# Designing a nanobody against the flagellar secretion chaperone FliS

How can a binder grip a helical surface that mixes greasy side chains with charges of both signs? This site on FliS, a flagellar secretion chaperone from Heliobacteriaceae, poses that problem: burying nonpolar surface helps, but burying a charge without a partner is costly.

Target sequence: MGGNQLSNADAYMTQKIMTSPPEELTTLLYDGALRFIKKGIVAIDEKNMLEAHQRIIRAQDIVIELMETLNMSQEISSQLMALYDFVLYCLVEGNVKKDKTHLNHAQELLQDMRDTWVEAIKQSRIQKTSPAPVNA

Starting nanobody: DVQLVESGGGLVQAGGSLGLSCAASGTPTSNTTWGWYRQAPGKQREMVATSNRLGRTTYADSAKGRFTISRDNAKNTVYLQMNSLKPEDTAVYYCNYGPIVDPGLFEDYWGQGTQVTVSS

Folding the sequences together gives this model.
Amino acid sequence: MGGNQLSNADAYMTQKIMTSPPEELTTLLYDGALRFIKKGIVAIDEKNMLEAHQRIIRAQDIVIELMETLNMSQEISSQLMALYDFVLYCLVEGNVKKDKTHLNHAQELLQDMRDTWVEAIKQSRIQKTSPAPVNA
Amino acid sequence: DVQLVESGGGLVQAGGSLGLSCAASGTPTSNTTWGWYRQAPGKQREMVATSNRLGRTTYADSAKGRFTISRDNAKNTVYLQMNSLKPEDTAVYYCNYGPIVDPGLFEDYWGQGTQVTVSS
Repeated sequence: MGGNQLSNADAYMTQKIMTSPPEELTTLLYDGALRFIKKGIVAIDEKNMLEAHQRIIRAQDIVIELMETLNMSQEISSQLMALYDFVLYCLVEGNVKKDKTHLNHAQELLQDMRDTWVEAIKQSRIQKTSPAPVNA
Repeated sequence: DVQLVESGGGLVQAGGSLGLSCAASGTPTSNTTWGWYRQAPGKQREMVATSNRLGRTTYADSAKGRFTISRDNAKNTVYLQMNSLKPEDTAVYYCNYGPIVDPGLFEDYWGQGTQVTVSS
């Protein structure tokens, strides 16, 4: 397996990850999880329960990745961990029950967290002059 | 580039046991959920068991108490121990692995499946 198409995609994605700043990687994780939740909700509406399961499981995997990026020696990290724990709970419960109410709660909270993160990055860059990314 | 190969299927009498394994080739990561799924003739594929990166497992009601999923991240392998098998467990069993290729992107890999047949 592993044709040229898969190898080229892997190389492209590896290069993008290696050239992105750390704060952009976190934003990409938020966006990915949100996209998978949306796809899971659509799959439930379409009564494609295996597809819904797969999309929501991948959203859970991304939230677990976000949780593992936290440096728990930082003051804010305990609050962020609690928020991620609740998002993960909602994704697990929503997937088990195929319940869009829990999935919508996870989506709304994760969207708020993503927006807060993006604003924090924007304000950090206003306080210091950031060079334009060479490959961005 | 990941390829999944299931093994361990076969014919077994009701009440018997089988151990399935699924090995990933290539350079997979351990940052995703592995799963076992099955598809009986004329039915849709259904989840049997999952194991996430944190070690949390989830089982279908039909598998609880009889099946055990485990993973060996060092060998890039996931296992399904099936005990107290019933004719209703007859199906093709598939493993699934979805590594994070890029933040927010997955490639879902499925094996070709291994047949499990439980005779009464």

All structures and binding effects here are predicted by computer, not measured. Numbering runs sequentially along each chain, without an antibody scheme. Each candidate carries substitutions in the nanobody and is compared with the baseline, the best design so far.

## T to D at position 50, R to D at position 53

In CDR2, T50 grazes target H53, and R53 forms a salt bridge with target E68. Is predicted binding enhanced by these substitutions?

Result: No, diminished. D50 hydrogen-bonds to target H53, but D53 puts a negative charge beside target E68, and binder Y37 and N96 lose hydrogen bonds. Charge repulsion probably contributes.

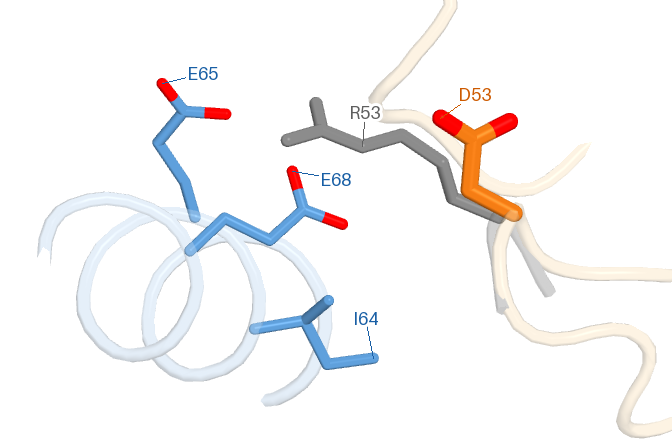
R to D at position 53 near target I64, E65 and E68, with the old side chain gray, the new orange and the target blue. Dashes in these pictures mark polar contacts in a single prediction; the text follows the consensus of the predictions, so the two can differ.

## N to L at position 31, R to K at 53, R to Y at 56, D to N at 108

N31 in CDR1 brushes target D61 and E65. R53 pairs with target E68, R56 rests on target V92, and D108 in CDR3 bridges target R55 and R58. What happens to predicted binding?

Result: It likely goes up, and this becomes the baseline. K53 keeps the salt bridge and adds packing on target I64, while binder T32 settles against target D61. The other new residues make little or no contact. The added packing may offset the bridges lost at 108, but no substitution is tested alone.

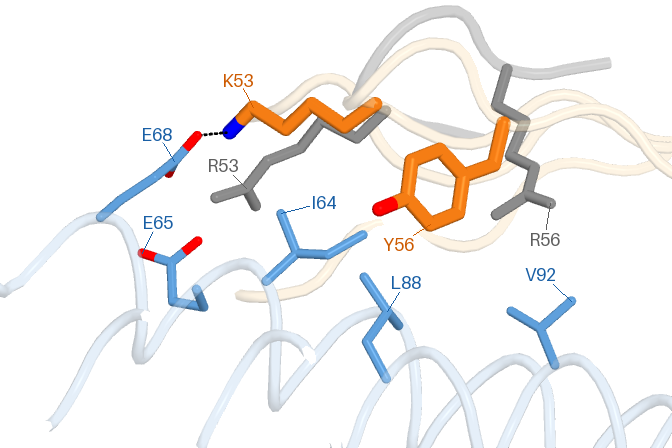
R to K at position 53 and R to Y at 56, with target I64, E68 and V92.

## N to T at position 96, P to A at position 103

In this baseline's CDR3, N96 lightly touches target Q54, and P103 target T14. Is the predicted effect a gain, a loss or neutral?

Result: A large loss. Neither replacement holds a steady contact. Such faint contacts hardly explain the drop; the original residues may help shape the loop.

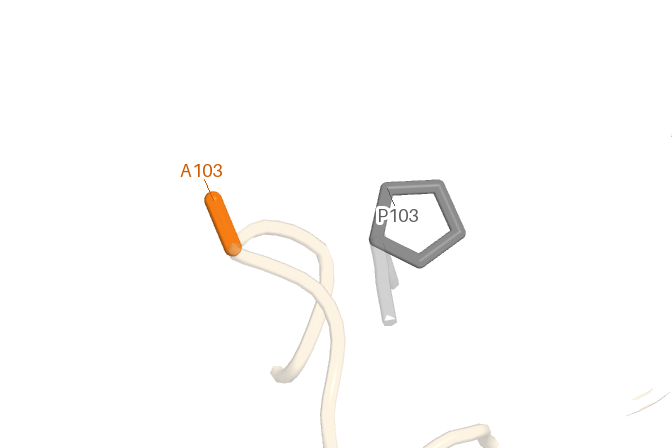
P to A at position 103, with the old binder overlaid on the new pose.

## N to H at position 52, Y to E at position 56

N52 lies against target I64, and Y56 skims target V92. In what direction, if any, would predicted binding move?

Result: Sharply downward, with no reliable pose. A bulkier ring and a new charge may both suit these nonpolar neighbors poorly.

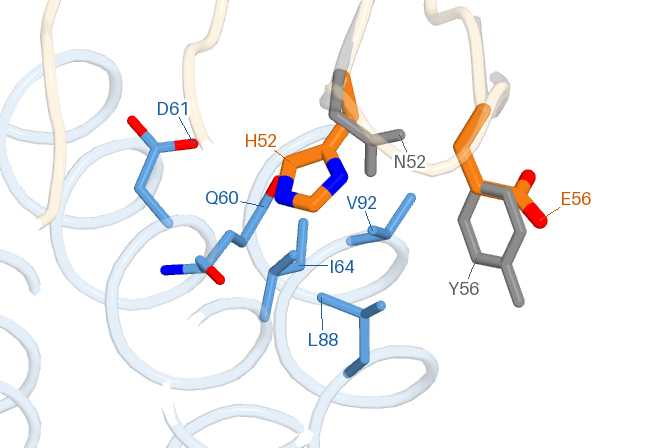
N to H at position 52 and Y to E at 56, overlaid on the baseline pose near target I64 and V92.

## F to I at position 106, N to D at position 108

F106 contacts target D10, M13 and F36, while N108 only grazes target Q54 and R58. Does this candidate enhance predicted binding?

Result: Yes, and it becomes the baseline. The pose shifts, seating I106 against target F36, R58 and I62. D108 regains both arginine salt bridges and hydrogen-bonds to target Q54. Binder T33 and N96 gain hydrogen bonds to target R58 as binder G98 and P99 lose theirs. Nonpolar fit and charge pairing plausibly both help.

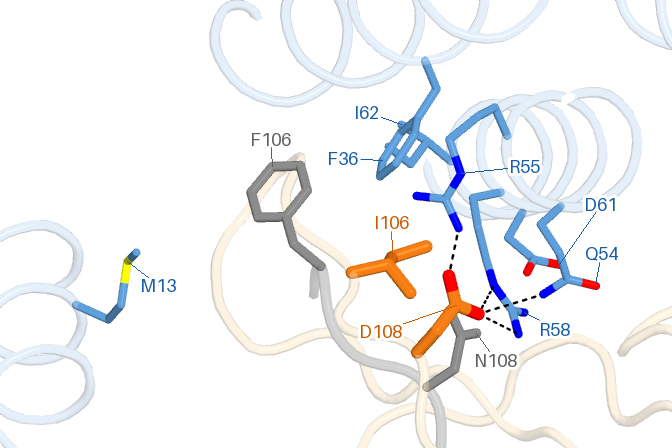
F to I at position 106 and N to D at 108, with target F36, Q54, R55, R58 and I62.

## D to G at position 102, P to G at position 103

D102 has no stable partner, and P103 rests on target L28. What is expected to happen to binding?

Result: It likely stays put, so the baseline stands. G103 only brushes target L28 and R35, and binder D108 loses its bond to target Q54. New packing of binder I100 on target I62 may compensate.

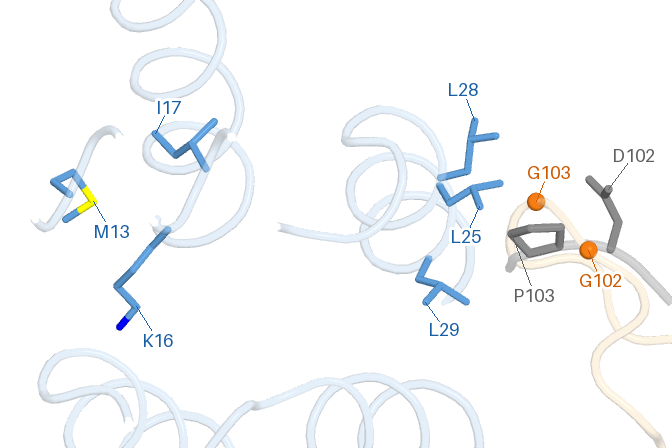
D to G at position 102 and P to G at 103, with target L25, L28 and L29.

## L to N at position 31, P to K at position 99

Neither L31 nor P99 touches the target steadily. Would you label the predicted effect gain, loss or neutral?

Result: Gain, giving a new baseline. N31 and K99 also lack steady partners, so contacts do not explain the improvement.

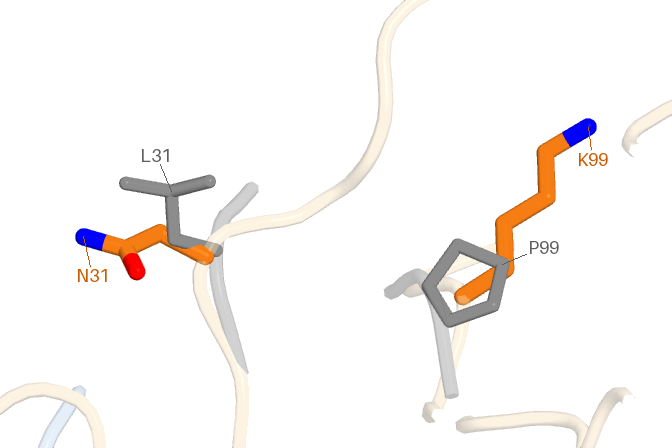
L to N at position 31 and P to K at 99, with no target residue close enough to draw.

## T to Y at position 33, I to T at position 106

T33 in CDR1 hydrogen-bonds to target R58 and D61, and I106 nestles against target F36, R58 and I62. Which way, if any, does predicted binding move?

Result: Far downward, and no dependable pose emerges. Tyrosine may crowd a tight polar site, while threonine offers less nonpolar surface at 106.

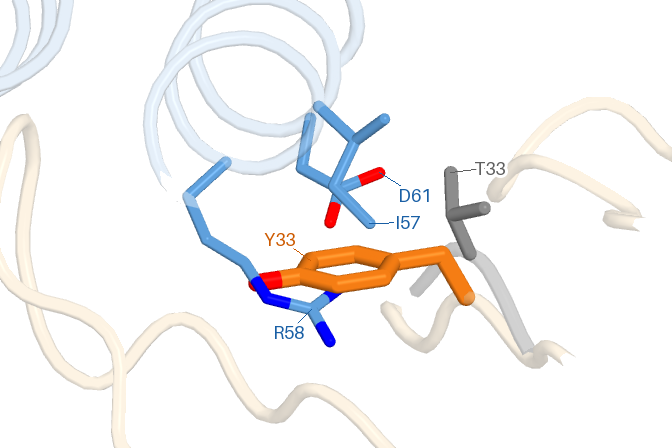
T to Y at position 33, overlaid on the baseline pose near target I57, R58 and D61.

## T to N at position 33, K to N at 53, G to L at 104, D to Q at 108

T33 bonds to target R58 and D61, and G104's backbone to target R35. K53 pairs with target E68, and D108 with target R55 and R58. Is predicted binding enhanced?

Result: No, greatly diminished, with no trustworthy pose. Removing charge pairs on both sides of the interface may contribute, but the four effects cannot be separated.

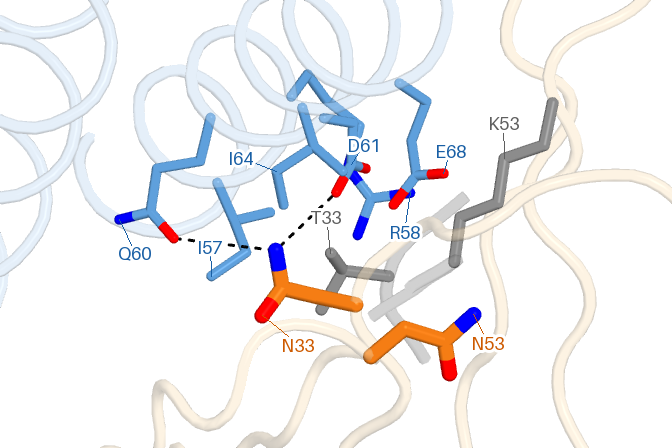
T to N at position 33 and K to N at 53, with target R58, D61, I64 and E68.

## T to N at position 33, N to D at 96, G to P at 98, I to D at 106

T33 bonds to target R58 and D61, and N96 to target Q54 and R58. G98 grazes target R58, while I106 contacts target F36, R58 and I62. What happens to predicted binding?

Result: It likely drops steeply. In a shifted pose, N33 still bonds to target D61, P98 still grazes target R58, and D96 has no steady partner. D106 forms salt bridges with target R35 and K39, which apparently cannot repay the lost packing and hydrogen bonds.

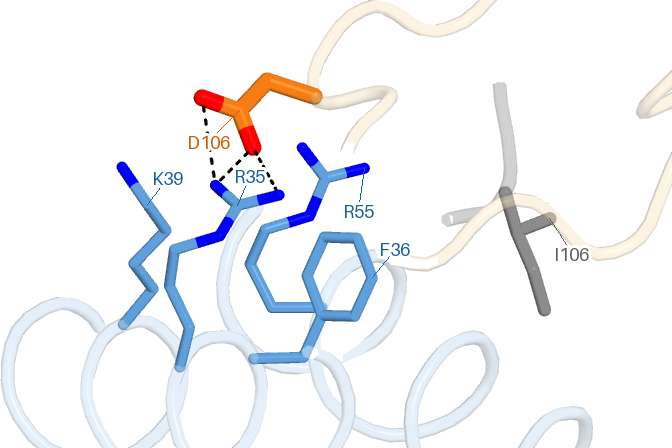
I to D at position 106 near target R35, F36 and K39, with the old binder overlaid on the new pose.

## T to K at position 33, G to S at 98, G to H at 104, D to P at 108

T33, G98 and D108 all meet target R58, G98 only faintly, and G104 bonds to target R35. Is a gain, a loss or a neutral effect predicted?

Result: A large loss, without a credible pose. Lysine would bring positive charge near target R58 just as proline removes that arginine's acidic partner, one possible cause.

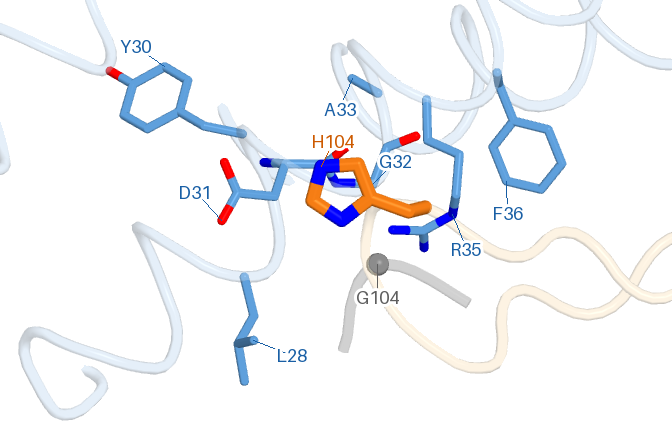
G to H at position 104, overlaid on the baseline pose near target L28, G32 and R35.

## P to G at position 103, D to S at position 108

P103 now lies on target L25 and L28, and D108 engages target Q54, R55 and R58. In what direction, if any, does predicted binding shift?

Result: Downward. Both replacements make only glancing contacts, and binder G104 loses its bond to target R35. Earlier candidates tolerate glycine at 103 or a neutral residue at 108, so the cost may depend on the combination or on this pose.

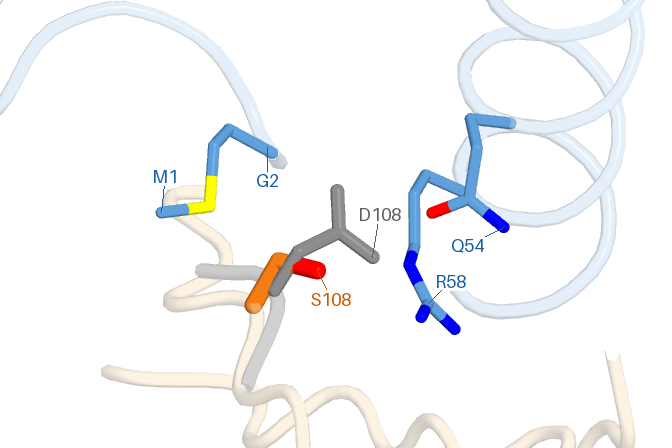
D to S at position 108 near target Q54 and R58, with the old binder overlaid on the new pose.

## G to P at position 104, I to V at position 106

G104's backbone bonds to target R35, and I106 sits against target F36, R58 and I62. Do these substitutions enhance predicted binding?

Result: No, they diminish it. V106 keeps the same partners, while P104 trades the hydrogen bond for packing on target L28. Proline's rigidity or valine's smaller size may loosen the fit.

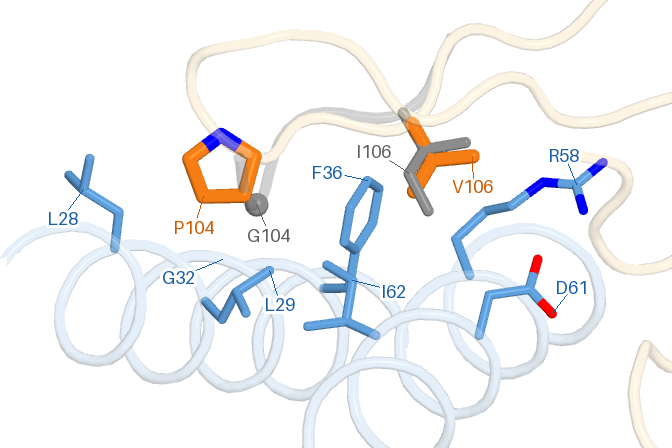
G to P at position 104 and I to V at 106, with target L28, F36, R58 and I62.

## N to Y at position 96, Y to I at position 97

N96 hydrogen-bonds to target Q54 and R58, and Y97 brushes target R58. What becomes of predicted binding?

Result: It likely falls a long way. Y96 packs against target I57 instead, and I97 has no steady contact. Despite new packing elsewhere, binder T33 loses its bond to target R58, and binder I106 leaves target F36. The large ring probably disturbs the polar center.

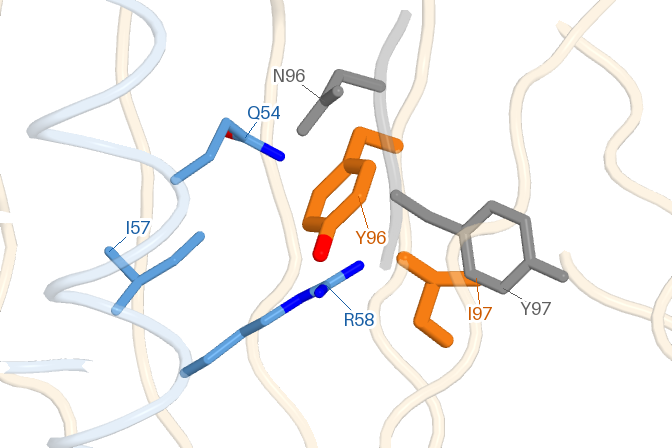
N to Y at position 96 and Y to I at 97, with target Q54, I57 and R58.

## I to L at position 100, G to E at position 104

I100 skims target E65, and G104 bonds through its backbone to target R35. Is the prediction gain, loss or neutral?

Result: Loss. L100 packs against target E65, and E104 and binder D102 form salt bridges with target R35 and K16, respectively. These contacts do not explain the decline; the loop may need glycine's flexibility.

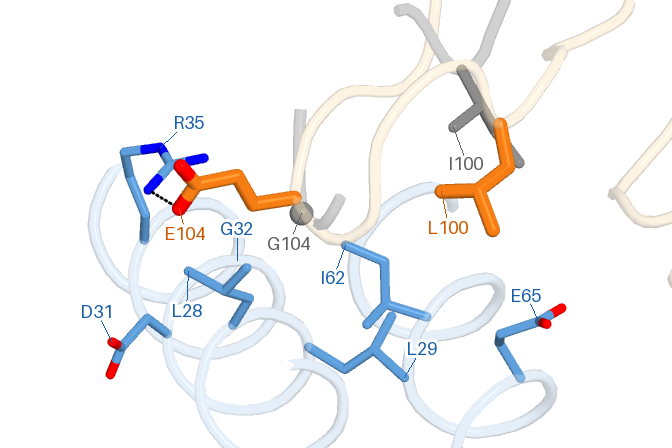
I to L at position 100 and G to E at 104, with target R35, I62 and E65.

## What FliS wants from a binder

The best design is the baseline that introduces K99, with a confidently modelled interface and far better predicted binding than the start. Its net substitutions are R to K at position 53, R to Y at 56, P to K at 99 and F to I at 106.

Final sequence: DVQLVESGGGLVQAGGSLGLSCAASGTPTSNTTWGWYRQAPGKQREMVATSNKLGYTTYADSAKGRFTISRDNAKNTVYLQMNSLKPEDTAVYYCNYGKIVDPGLIEDYWGQGTQVTVSS

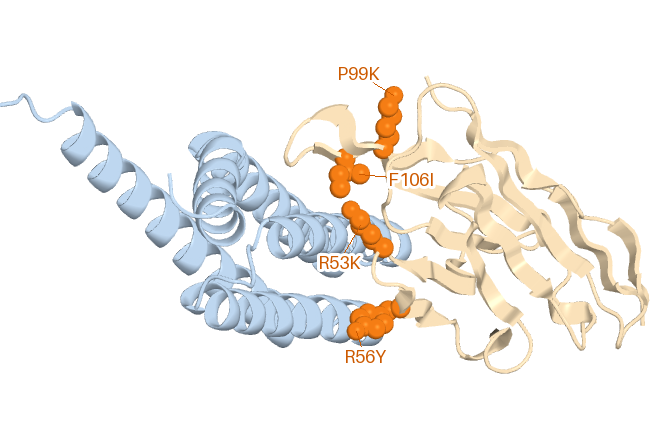
The final complex, with the target pale blue, the binder pale orange and side chains that differ from the start as orange spheres.

The predictions favor compact polar residues at the center: binder T33 and N96, hydrogen-bonding among target Q54, R58 and D61. They favor opposite charges on either side, with binder K53 facing target E68 and binder D108 facing target R55 and R58. Binder I106 supplies nonpolar packing on target F36 and I62, and binder G104 offers its backbone to target R35. Framework residues Y37, R45, M47 and W110, never varied, cover target L50, H53 and Q54.

The predictions argue against an acid at binder position 53, polar residues at 106, and replacing T33, N96 or G104, though all these lessons come from combined substitutions. Extra salt bridges alone do not ensure better predicted binding.